Scientist: Which surface does this nanobody cover on its target, a ubiquitin-like domain-containing protein from Paramecium?

The target sequence is: MNQRFKCCTNESIQDRFTIIVENHENDRDYIEVTLNEKIFDVKKRIFNQQINPAKSQLYFKRTKLQNDQTIKDCQLKQDSMVYIIYGDNISE

The starting nanobody is: EVQLVESGGGLVQAGGSLRLSCVASGITLENELLAWYRQPPGNERDWVATIDDELKLYADSVKGRFTVSRDNAKNTLYLQMNSLEPEDTATYYCWDQYEQIWGQGTLVTVSS

Computed backbone of the complex, before any changes:
């Protein structure tokens, strides 16, 4: 049974998808996220730069995404485009 | 109908100052994520500065010389440019993130 299904190892895999994060220089990063993941933790991974969640903003459409929201709370889905601005944490 | 209109560009000597304005109509700039970009002659558009209600960010090349600000009562975005260098010669554009719109641009020429 398990070999026949090949990828039935974890139900949470279906909750994974990629969002697209664009910064002020039109650089794009493709970030794999899960529905229950907090925006706070997602910000730390963008561009592999350890972005400070307190000194950065993520925007989806006109909405600022709050650090304590989950990906599900923000209604993000596969290929959702978000925009990031971030401060002094770039120049660390 | 949403429009952004830049003004304040011109010819200036190196070391001089200019203030650019970007007046918006059809949207209220308060709480918007806004930016300035510039396109030097024959080159790609480069980011200059970004502002929202909490943060101001600058490209390394302009940090300490340029200041972005917003006057909500006038629905206007500003770029104060001090200590101008010939390398600052470009057409300057304002940009609104949500609407994904640009202004027409205003030309700044810095002579040596």
């Amino acid at each position: 049974m398990n070999q026949r299904f090949k990828c039935c190892t974890n139900e949470s895999i279906q909750d994974r998808f990629t969002i697209i994060v664009e910064n002020h220089e039109n650089d794009r990063d493709y970030i794999e996220v899960t529905l229950n993941e907090k925006i706070f933790d997602v910000k730390k991974r963008i561009f592999n730069q350890q972005i400070n969640p307190a000194k950065s903003q993520l925007y989806f459409k006109r909405t600022k995404l709050q650090n304590d929201q989950t990906i599900k709370d923000c209604q993000l889905k596969q290929d959702s485009m978000v925009y990031i601005i971030y401060g002094d944490n770039i120049s660390e | 109908e949403v429009q952004l209109v830049e003004s304040g560009g011109g010819l200036v000597q190196a070391g001089g100052s200019l203030r650019l304005s970007c007046v918006a109509s059809g949207i209220t700039l308060e709480n918007e994520l806004l930016a300035w970009y510039r396109q030097p002659p024959g080159n790609e558009r480069d980011w200059v500065a970004t502002i929202d209600d909490e943060l101001k960010l600058y490209a390394d090349s302009v940090k300490g010389r340029f200041t972005v600000s917003r006057d909500n009562a006038k629905n206007t975005l500003y770029l104060q440019m001090n200590s101008l260098e010939p390398e600052d010669t470009a057409t300057y554009y304002c940009w609104d993130q949500y609407e994904q719109i640009w202004g027409q641009g205003t030309l700044v020429t810095v002579s040596s």

Colleague: It covers a strand face bearing the target's Gln57, Tyr59, Tyr83 and Ile85, along with loops that carry His24 and the basic Lys61, Arg62 and Lys64. Numbering runs sequentially along each chain, without an antibody scheme. All structures and binding changes here are computed predictions, not experimental observations.

Scientist: What does Leu33Gly do in the binder's CDR1?

Colleague: It is predicted to impair binding severely. Leu33 rests against the target's Tyr59, Tyr83 and Ile85, whereas the glycine variant cannot be placed on the target with confidence. Removing the side chain probably takes away a central hydrophobic support.

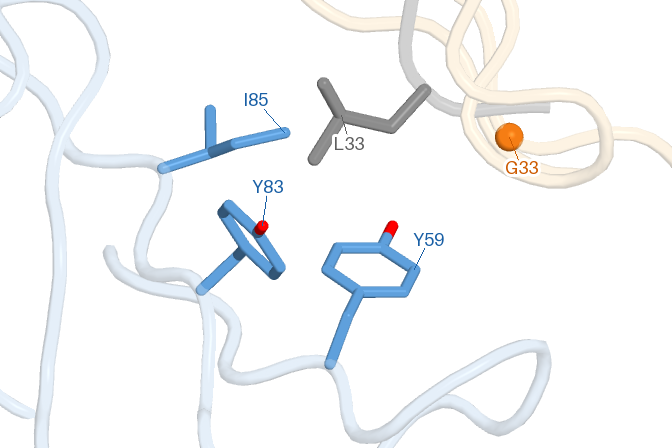
Leu33Gly, with the old side chain in gray, the new residue in orange, and target Tyr59, Tyr83 and Ile85 in blue. Each close-up shows one of several predicted models, with close polar atoms joined by dashes; the discussion ignores those that don't recur across predictions.

Scientist: And Tyr98Ile, in CDR3?

Colleague: Predicted binding is about the same, so the starting design remains the incumbent, the best so far. Tyrosine lies against the target's Lys61 and Arg62. Isoleucine keeps Arg62 and trades Lys61 for Tyr59, while binder Trp95 loses target Tyr83. These changes may roughly cancel.

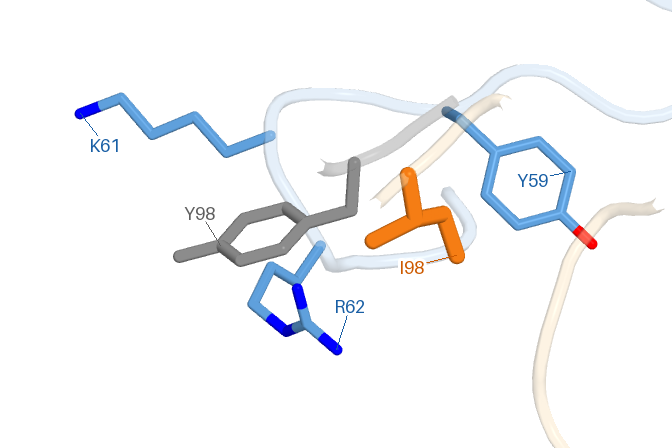
Tyr98Ile with target Tyr59, Lys61 and Arg62.

Scientist: What about Tyr98Arg?

Colleague: This substitution is predicted to impair binding. The arginine still touches target Arg62, but puts one positive charge beside another, and binder Glu32 and Glu99 lose their salt bridges to that residue. Since isoleucine is tolerated, repulsion is a likelier cause than loss of the ring.

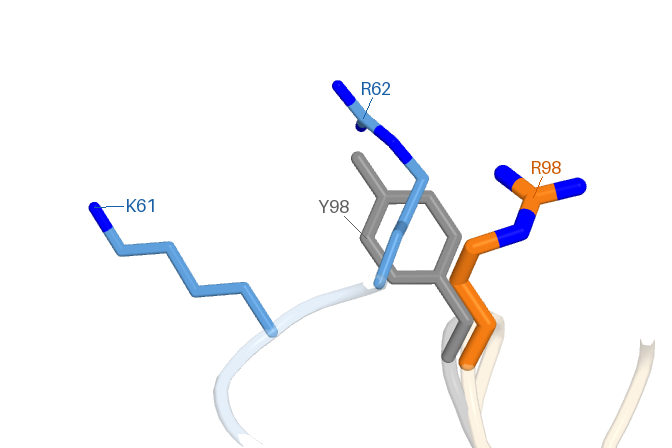
Tyr98Arg beside target Lys61 and Arg62.

Scientist: How does Thr50Val fare in CDR2?

Colleague: It is predicted to improve binding and becomes the incumbent. Threonine touches target Ile85, and valine reaches His24 as well. Swapping a hydroxyl for a methyl preserves the shape and probably suits these neighbours better. Binder Leu57 loses Ile85, but CDR2 gains contacts with the target's C-terminal tail: binder Ile51 meets Ile90, Leu55 meets Asn89, and Glu54 forms a backbone hydrogen bond with Ile90.

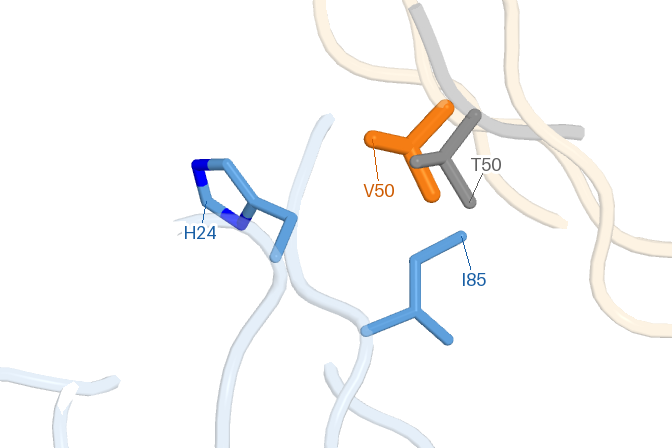
Thr50Val with target His24 and Ile85.

Scientist: With Val50 carried forward, what does Leu55Ile do?

Colleague: The prediction is for greatly impaired binding. Both isomers touch the target's Lys55, Ser56, Gln57 and Ile85, though isoleucine exchanges Asn89 for Tyr86, and binder Leu57 loses target Gly87. Branching nearer the backbone may fit poorly, but such modest contact changes do not explain so large an effect.

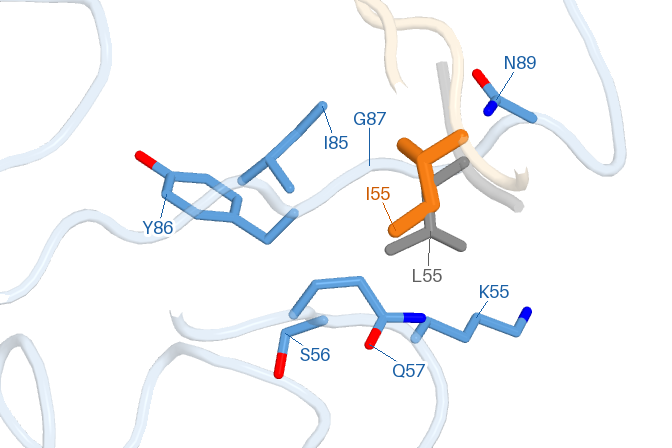
Leu55Ile among target Lys55, Ser56, Gln57, Ile85, Tyr86, Gly87 and Asn89.

Scientist: And Glu54Met?

Colleague: It leaves predicted binding essentially unchanged and is not kept. Besides its backbone bond to target Ile90, glutamate hydrogen-bonds to Gln57 and forms a salt bridge with Lys64. Methionine only grazes those residues, Ser91 and Glu92, and binder Leu55 loses target Asn89. The glutamate's bonds apparently bring little net benefit.

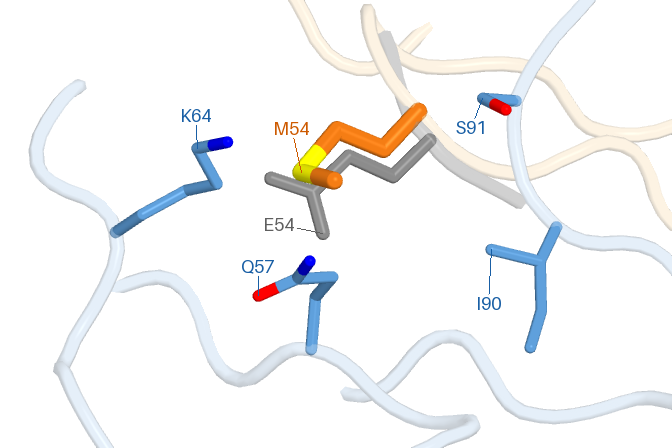
Glu54Met with target Gln57, Lys64, Ile90 and Ser91.

Scientist: What happens next door with Asp53Gly?

Colleague: Binding is predicted to be sharply impaired. Aspartate pairs with target Lys64, while glycine makes no lasting contact. Binder Asp52 takes up Lys64 but leaves target Ile85, and Val50 leaves target His24. The lost charge and a more flexible backbone may both unsettle CDR2.

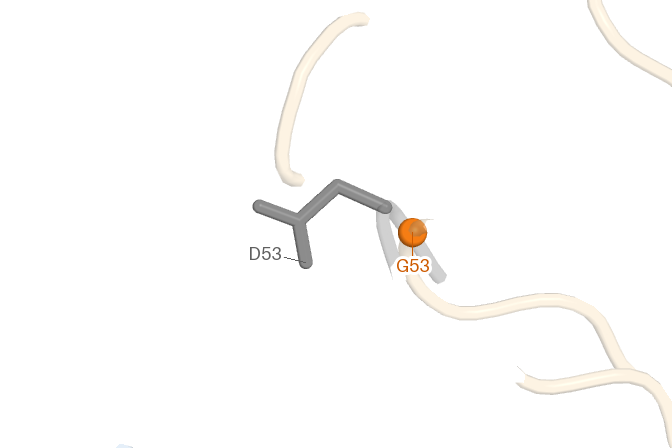
Asp53Gly, with the old binder superimposed on the new pose.

Scientist: How about Asp52Asn?

Colleague: That is predicted to impair binding heavily. Asp52 hydrogen-bonds to target Tyr59 and sits against both it and Ile85. Asparagine keeps the hydrogen bond and adds one to target Gln57, but loses the packing, while binder Ile51 and Glu54 release target Ile90. The negative charge may help position this loop near target Lys64.

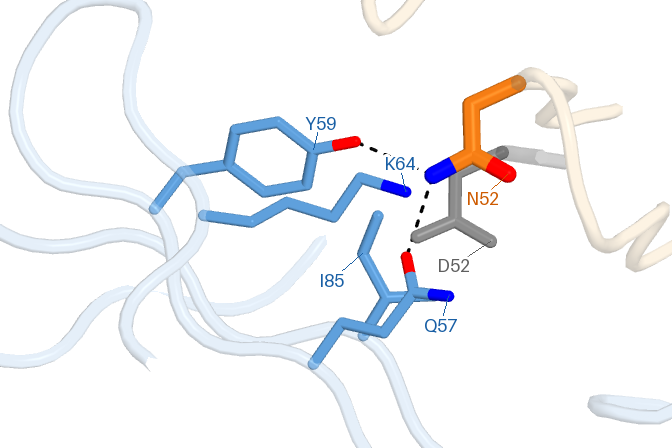
Asp52Asn with target Gln57, Tyr59, Lys64 and Ile85.

Scientist: What does Val50Ala give?

Colleague: A large predicted impairment of binding. Alanine retains target Ile85 but no longer reaches His24, and the binder shifts. Its Trp47 loses target Glu25, and its Asp52 moves from Ile85 to Gln57 and Lys64. Taken with threonine, this suggests that position 50 needs both bulk and a nonpolar surface.

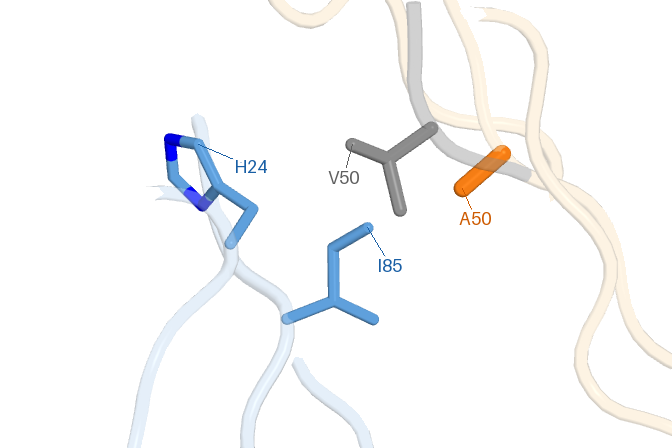
Val50Ala beside target His24 and Ile85.

Scientist: Back in CDR3, what about Glu99Gln?

Colleague: No real change in binding is predicted, and the incumbent stands. Glutamate's salt bridge to target Arg62 disappears, and glutamine finds no stable partner. That bridge may be worth little, as often happens when water competes for the charges.

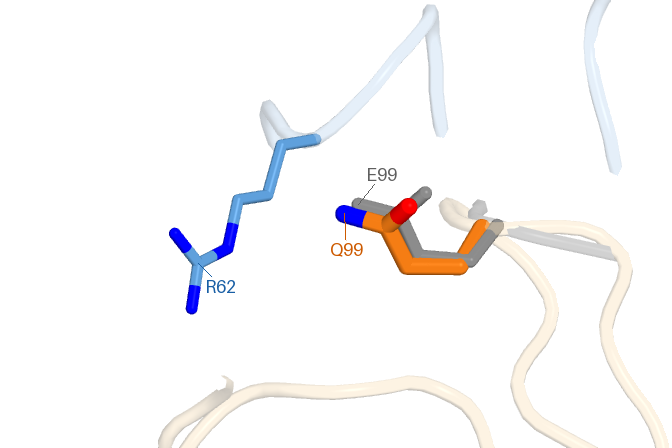
Glu99Gln with target Arg62.

Scientist: And Asp52Ile?

Colleague: The substitution is predicted to impair binding severely. Isoleucine touches target Tyr59, but its side chain cannot hydrogen-bond to it. Target Ile85 also loses contact with this position and with binder Leu33 and Val50. With asparagine faring badly too, the site seems to favor aspartate's combination of charge and hydrogen bonding.

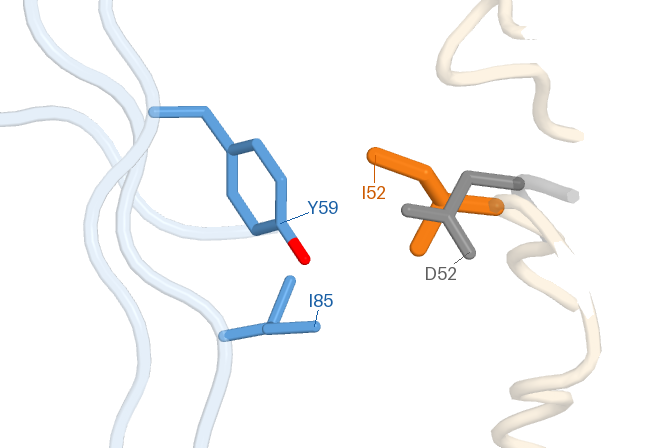
Asp52Ile with target Tyr59 and Ile85, the old binder superimposed on the new pose.

Scientist: How does the Trp95Tyr variant do?

Colleague: Its predicted binding is far weaker. Tryptophan leans on target Tyr83, whereas tyrosine holds no persistent contact. The binder repositions, gaining some tail contacts but losing others, along with Glu54's hydrogen bond to target Gln57. The larger ring may be needed to reach Tyr83 and brace the binder.

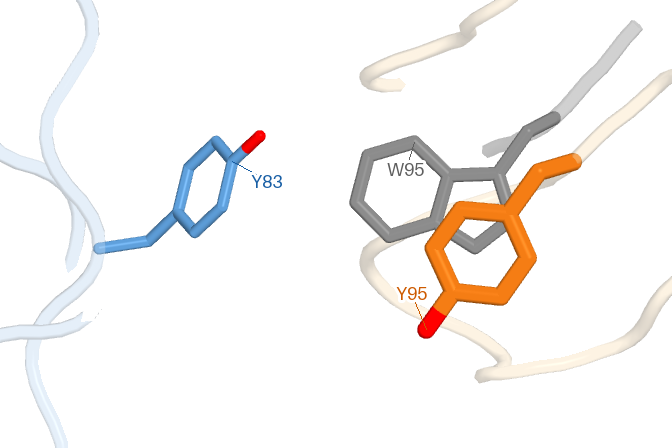
Trp95Tyr beside target Tyr83.

Scientist: What about Lys56Thr in CDR2?

Colleague: It is predicted to impair binding greatly. Binder Lys56 pairs backbone to backbone with target Asp88, lies against Ile90 and hydrogen-bonds to that residue's backbone. Threonine merely brushes Asn89 and Ser91, and binder Ile51 and Glu54 lose Ile90 too. A short, branched side chain probably holds the tail less well.

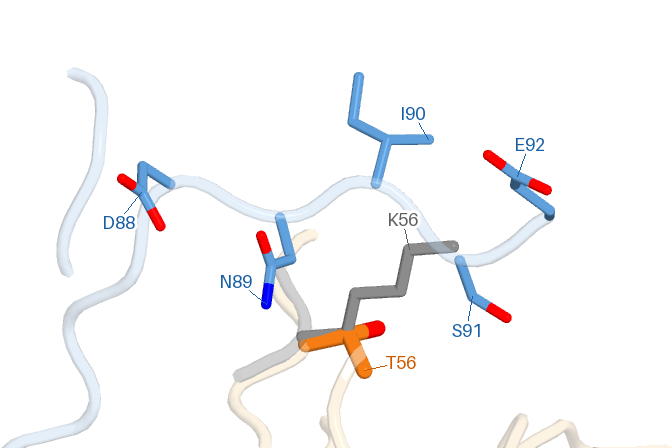
Lys56Thr with target residues Asp88 through Glu92.

Scientist: And Glu54Arg?

Colleague: Binding is predicted to improve, making Thr50Val+Glu54Arg the incumbent. Arginine gives up glutamate's bonds to target Gln57, Lys64 and Ile90. Instead it hydrogen-bonds to the backbone of target Ala54 and lies against Glu92, forming a salt bridge. Amid other rearrangements, binder Leu55 and Leu57 gain target Ile90, and Lys56 pairs with the backbone of Ser91. Methionine makes little difference here, so the gain plausibly comes from a long, positive side chain engaging the acidic end of the tail.

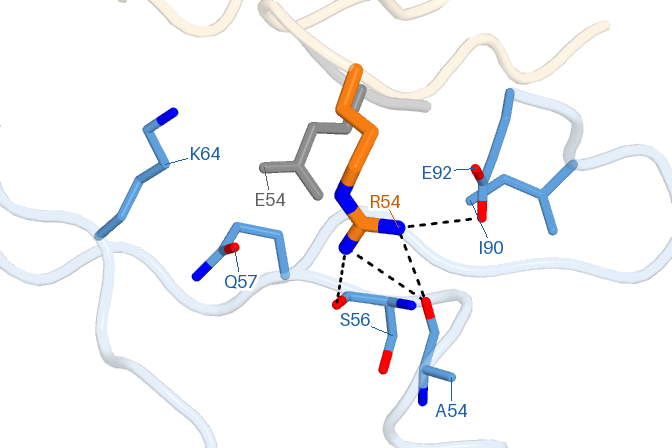
Glu54Arg among target Ala54, Ser56, Gln57, Lys64, Ile90 and Glu92.

Scientist: On that background, what does Gln97Leu do?

Colleague: It is predicted to impair binding. Leucine keeps glutamine's contact with target Tyr83 and adds Tyr59, but binder Trp95 comes away from Tyr83, and Glu32 no longer rests against target Arg62. The added hydrophobic contact seems to come at its neighbours' expense.

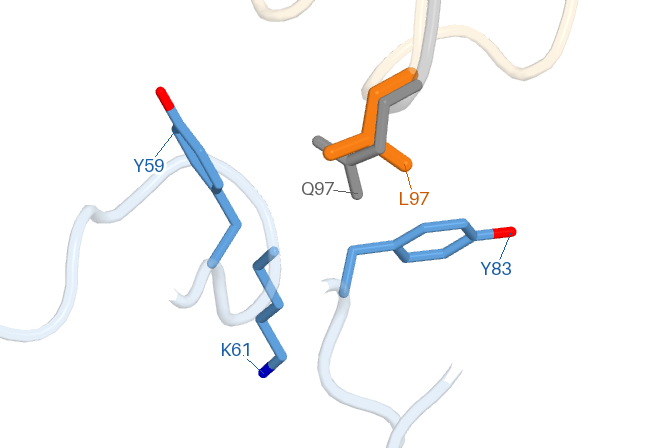
Gln97Leu with target Tyr59, Lys61 and Tyr83.

Scientist: How about Leu33Phe?

Colleague: Severely impaired binding is the prediction. In the incumbent, leucine touches target Tyr59 and Ile85. Phenylalanine keeps both and adds Tyr83 and Ile84, so the contacts alone do not explain the result. The ring may crowd a space that glycine leaves empty and leucine fits.

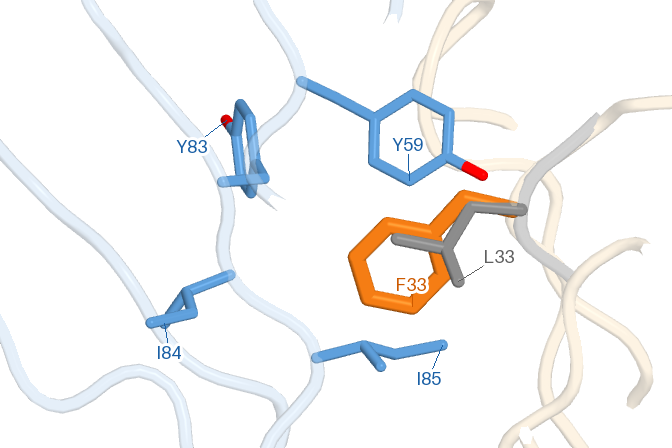
Leu33Phe with target Tyr59, Tyr83, Ile84 and Ile85.

Scientist: What happens with Leu55Asp?

Colleague: This is predicted to impair binding by a wide margin. Aspartate keeps target Ile90 and hydrogen-bonds to Ser91, but abandons leucine's contacts with target Lys55, Ser56 and Ile85. Binder Arg54 also loses its bond to target Ala54. Given the isoleucine result, both leucine's shape and its nonpolar character probably matter.

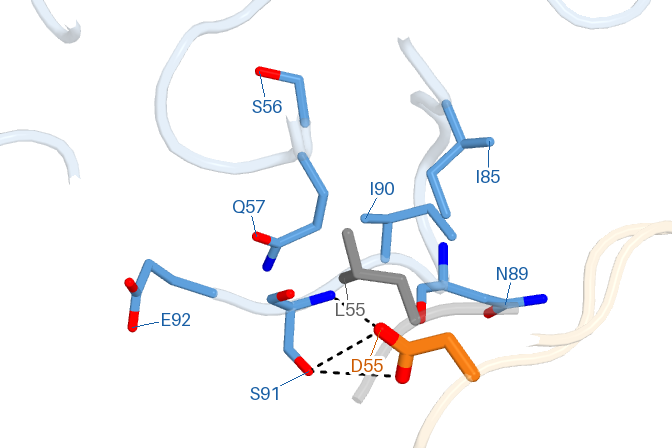
Leu55Asp among target Ser56, Gln57, Ile85, Ile90 and Ser91.

Scientist: And Glu99Trp?

Colleague: Predicted binding stays about level, so glutamate is retained. Tryptophan gives up the salt bridge and only skims target Arg62, and binder Glu32 stops packing against that arginine. As with glutamine, position 99 appears to contribute little.

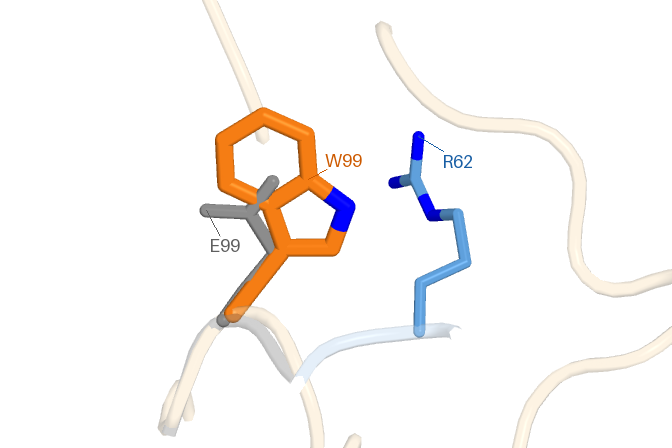
Glu99Trp beside target Arg62.

Scientist: Which design is best overall?

Colleague: Thr50Val+Glu54Arg, which is predicted to bind far better than the starting nanobody and has a confidently modelled interface.

Its sequence is: EVQLVESGGGLVQAGGSLRLSCVASGITLENELLAWYRQPPGNERDWVAVIDDRLKLYADSVKGRFTVSRDNAKNTLYLQMNSLEPEDTATYYCWDQYEQIWGQGTLVTVSS

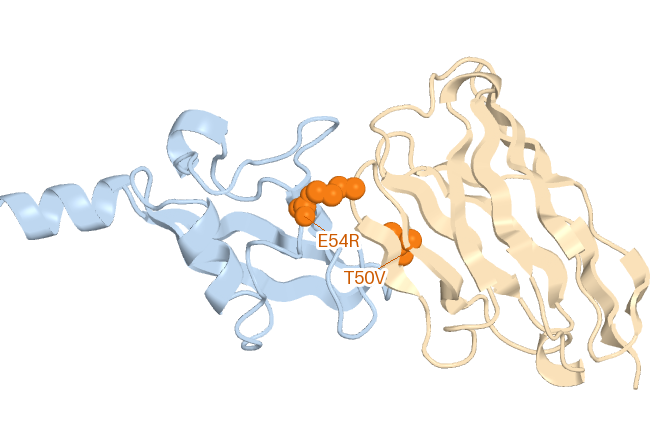
The whole final complex, with the target pale blue, the binder pale orange, and the Val50 and Arg54 side chains as orange spheres.

Scientist: So what does this target want from a binder?

Colleague: The predictions favor closely fitted nonpolar side chains over the target's Tyr59, Tyr83, Ile85 and His24. On the binder, that means leucine at 33 and 55, valine at 50 and tryptophan at 95. They also favor aspartate at 52 to hydrogen-bond with target Tyr59, and at 53 to pair with Lys64. The target's tail is best served by long, basic side chains, with binder Arg54 reaching Glu92 and Lys56 pairing along the backbone.

Binder positions 98 and 99 look more forgiving, though a positive charge at 98, beside target Arg62, is disfavored. The predictions also argue against shrinking the nonpolar supports, enlarging Leu33, changing Leu55's branching or charge, or replacing Gln97 with leucine. On this surface, an added contact is no guarantee of better predicted binding.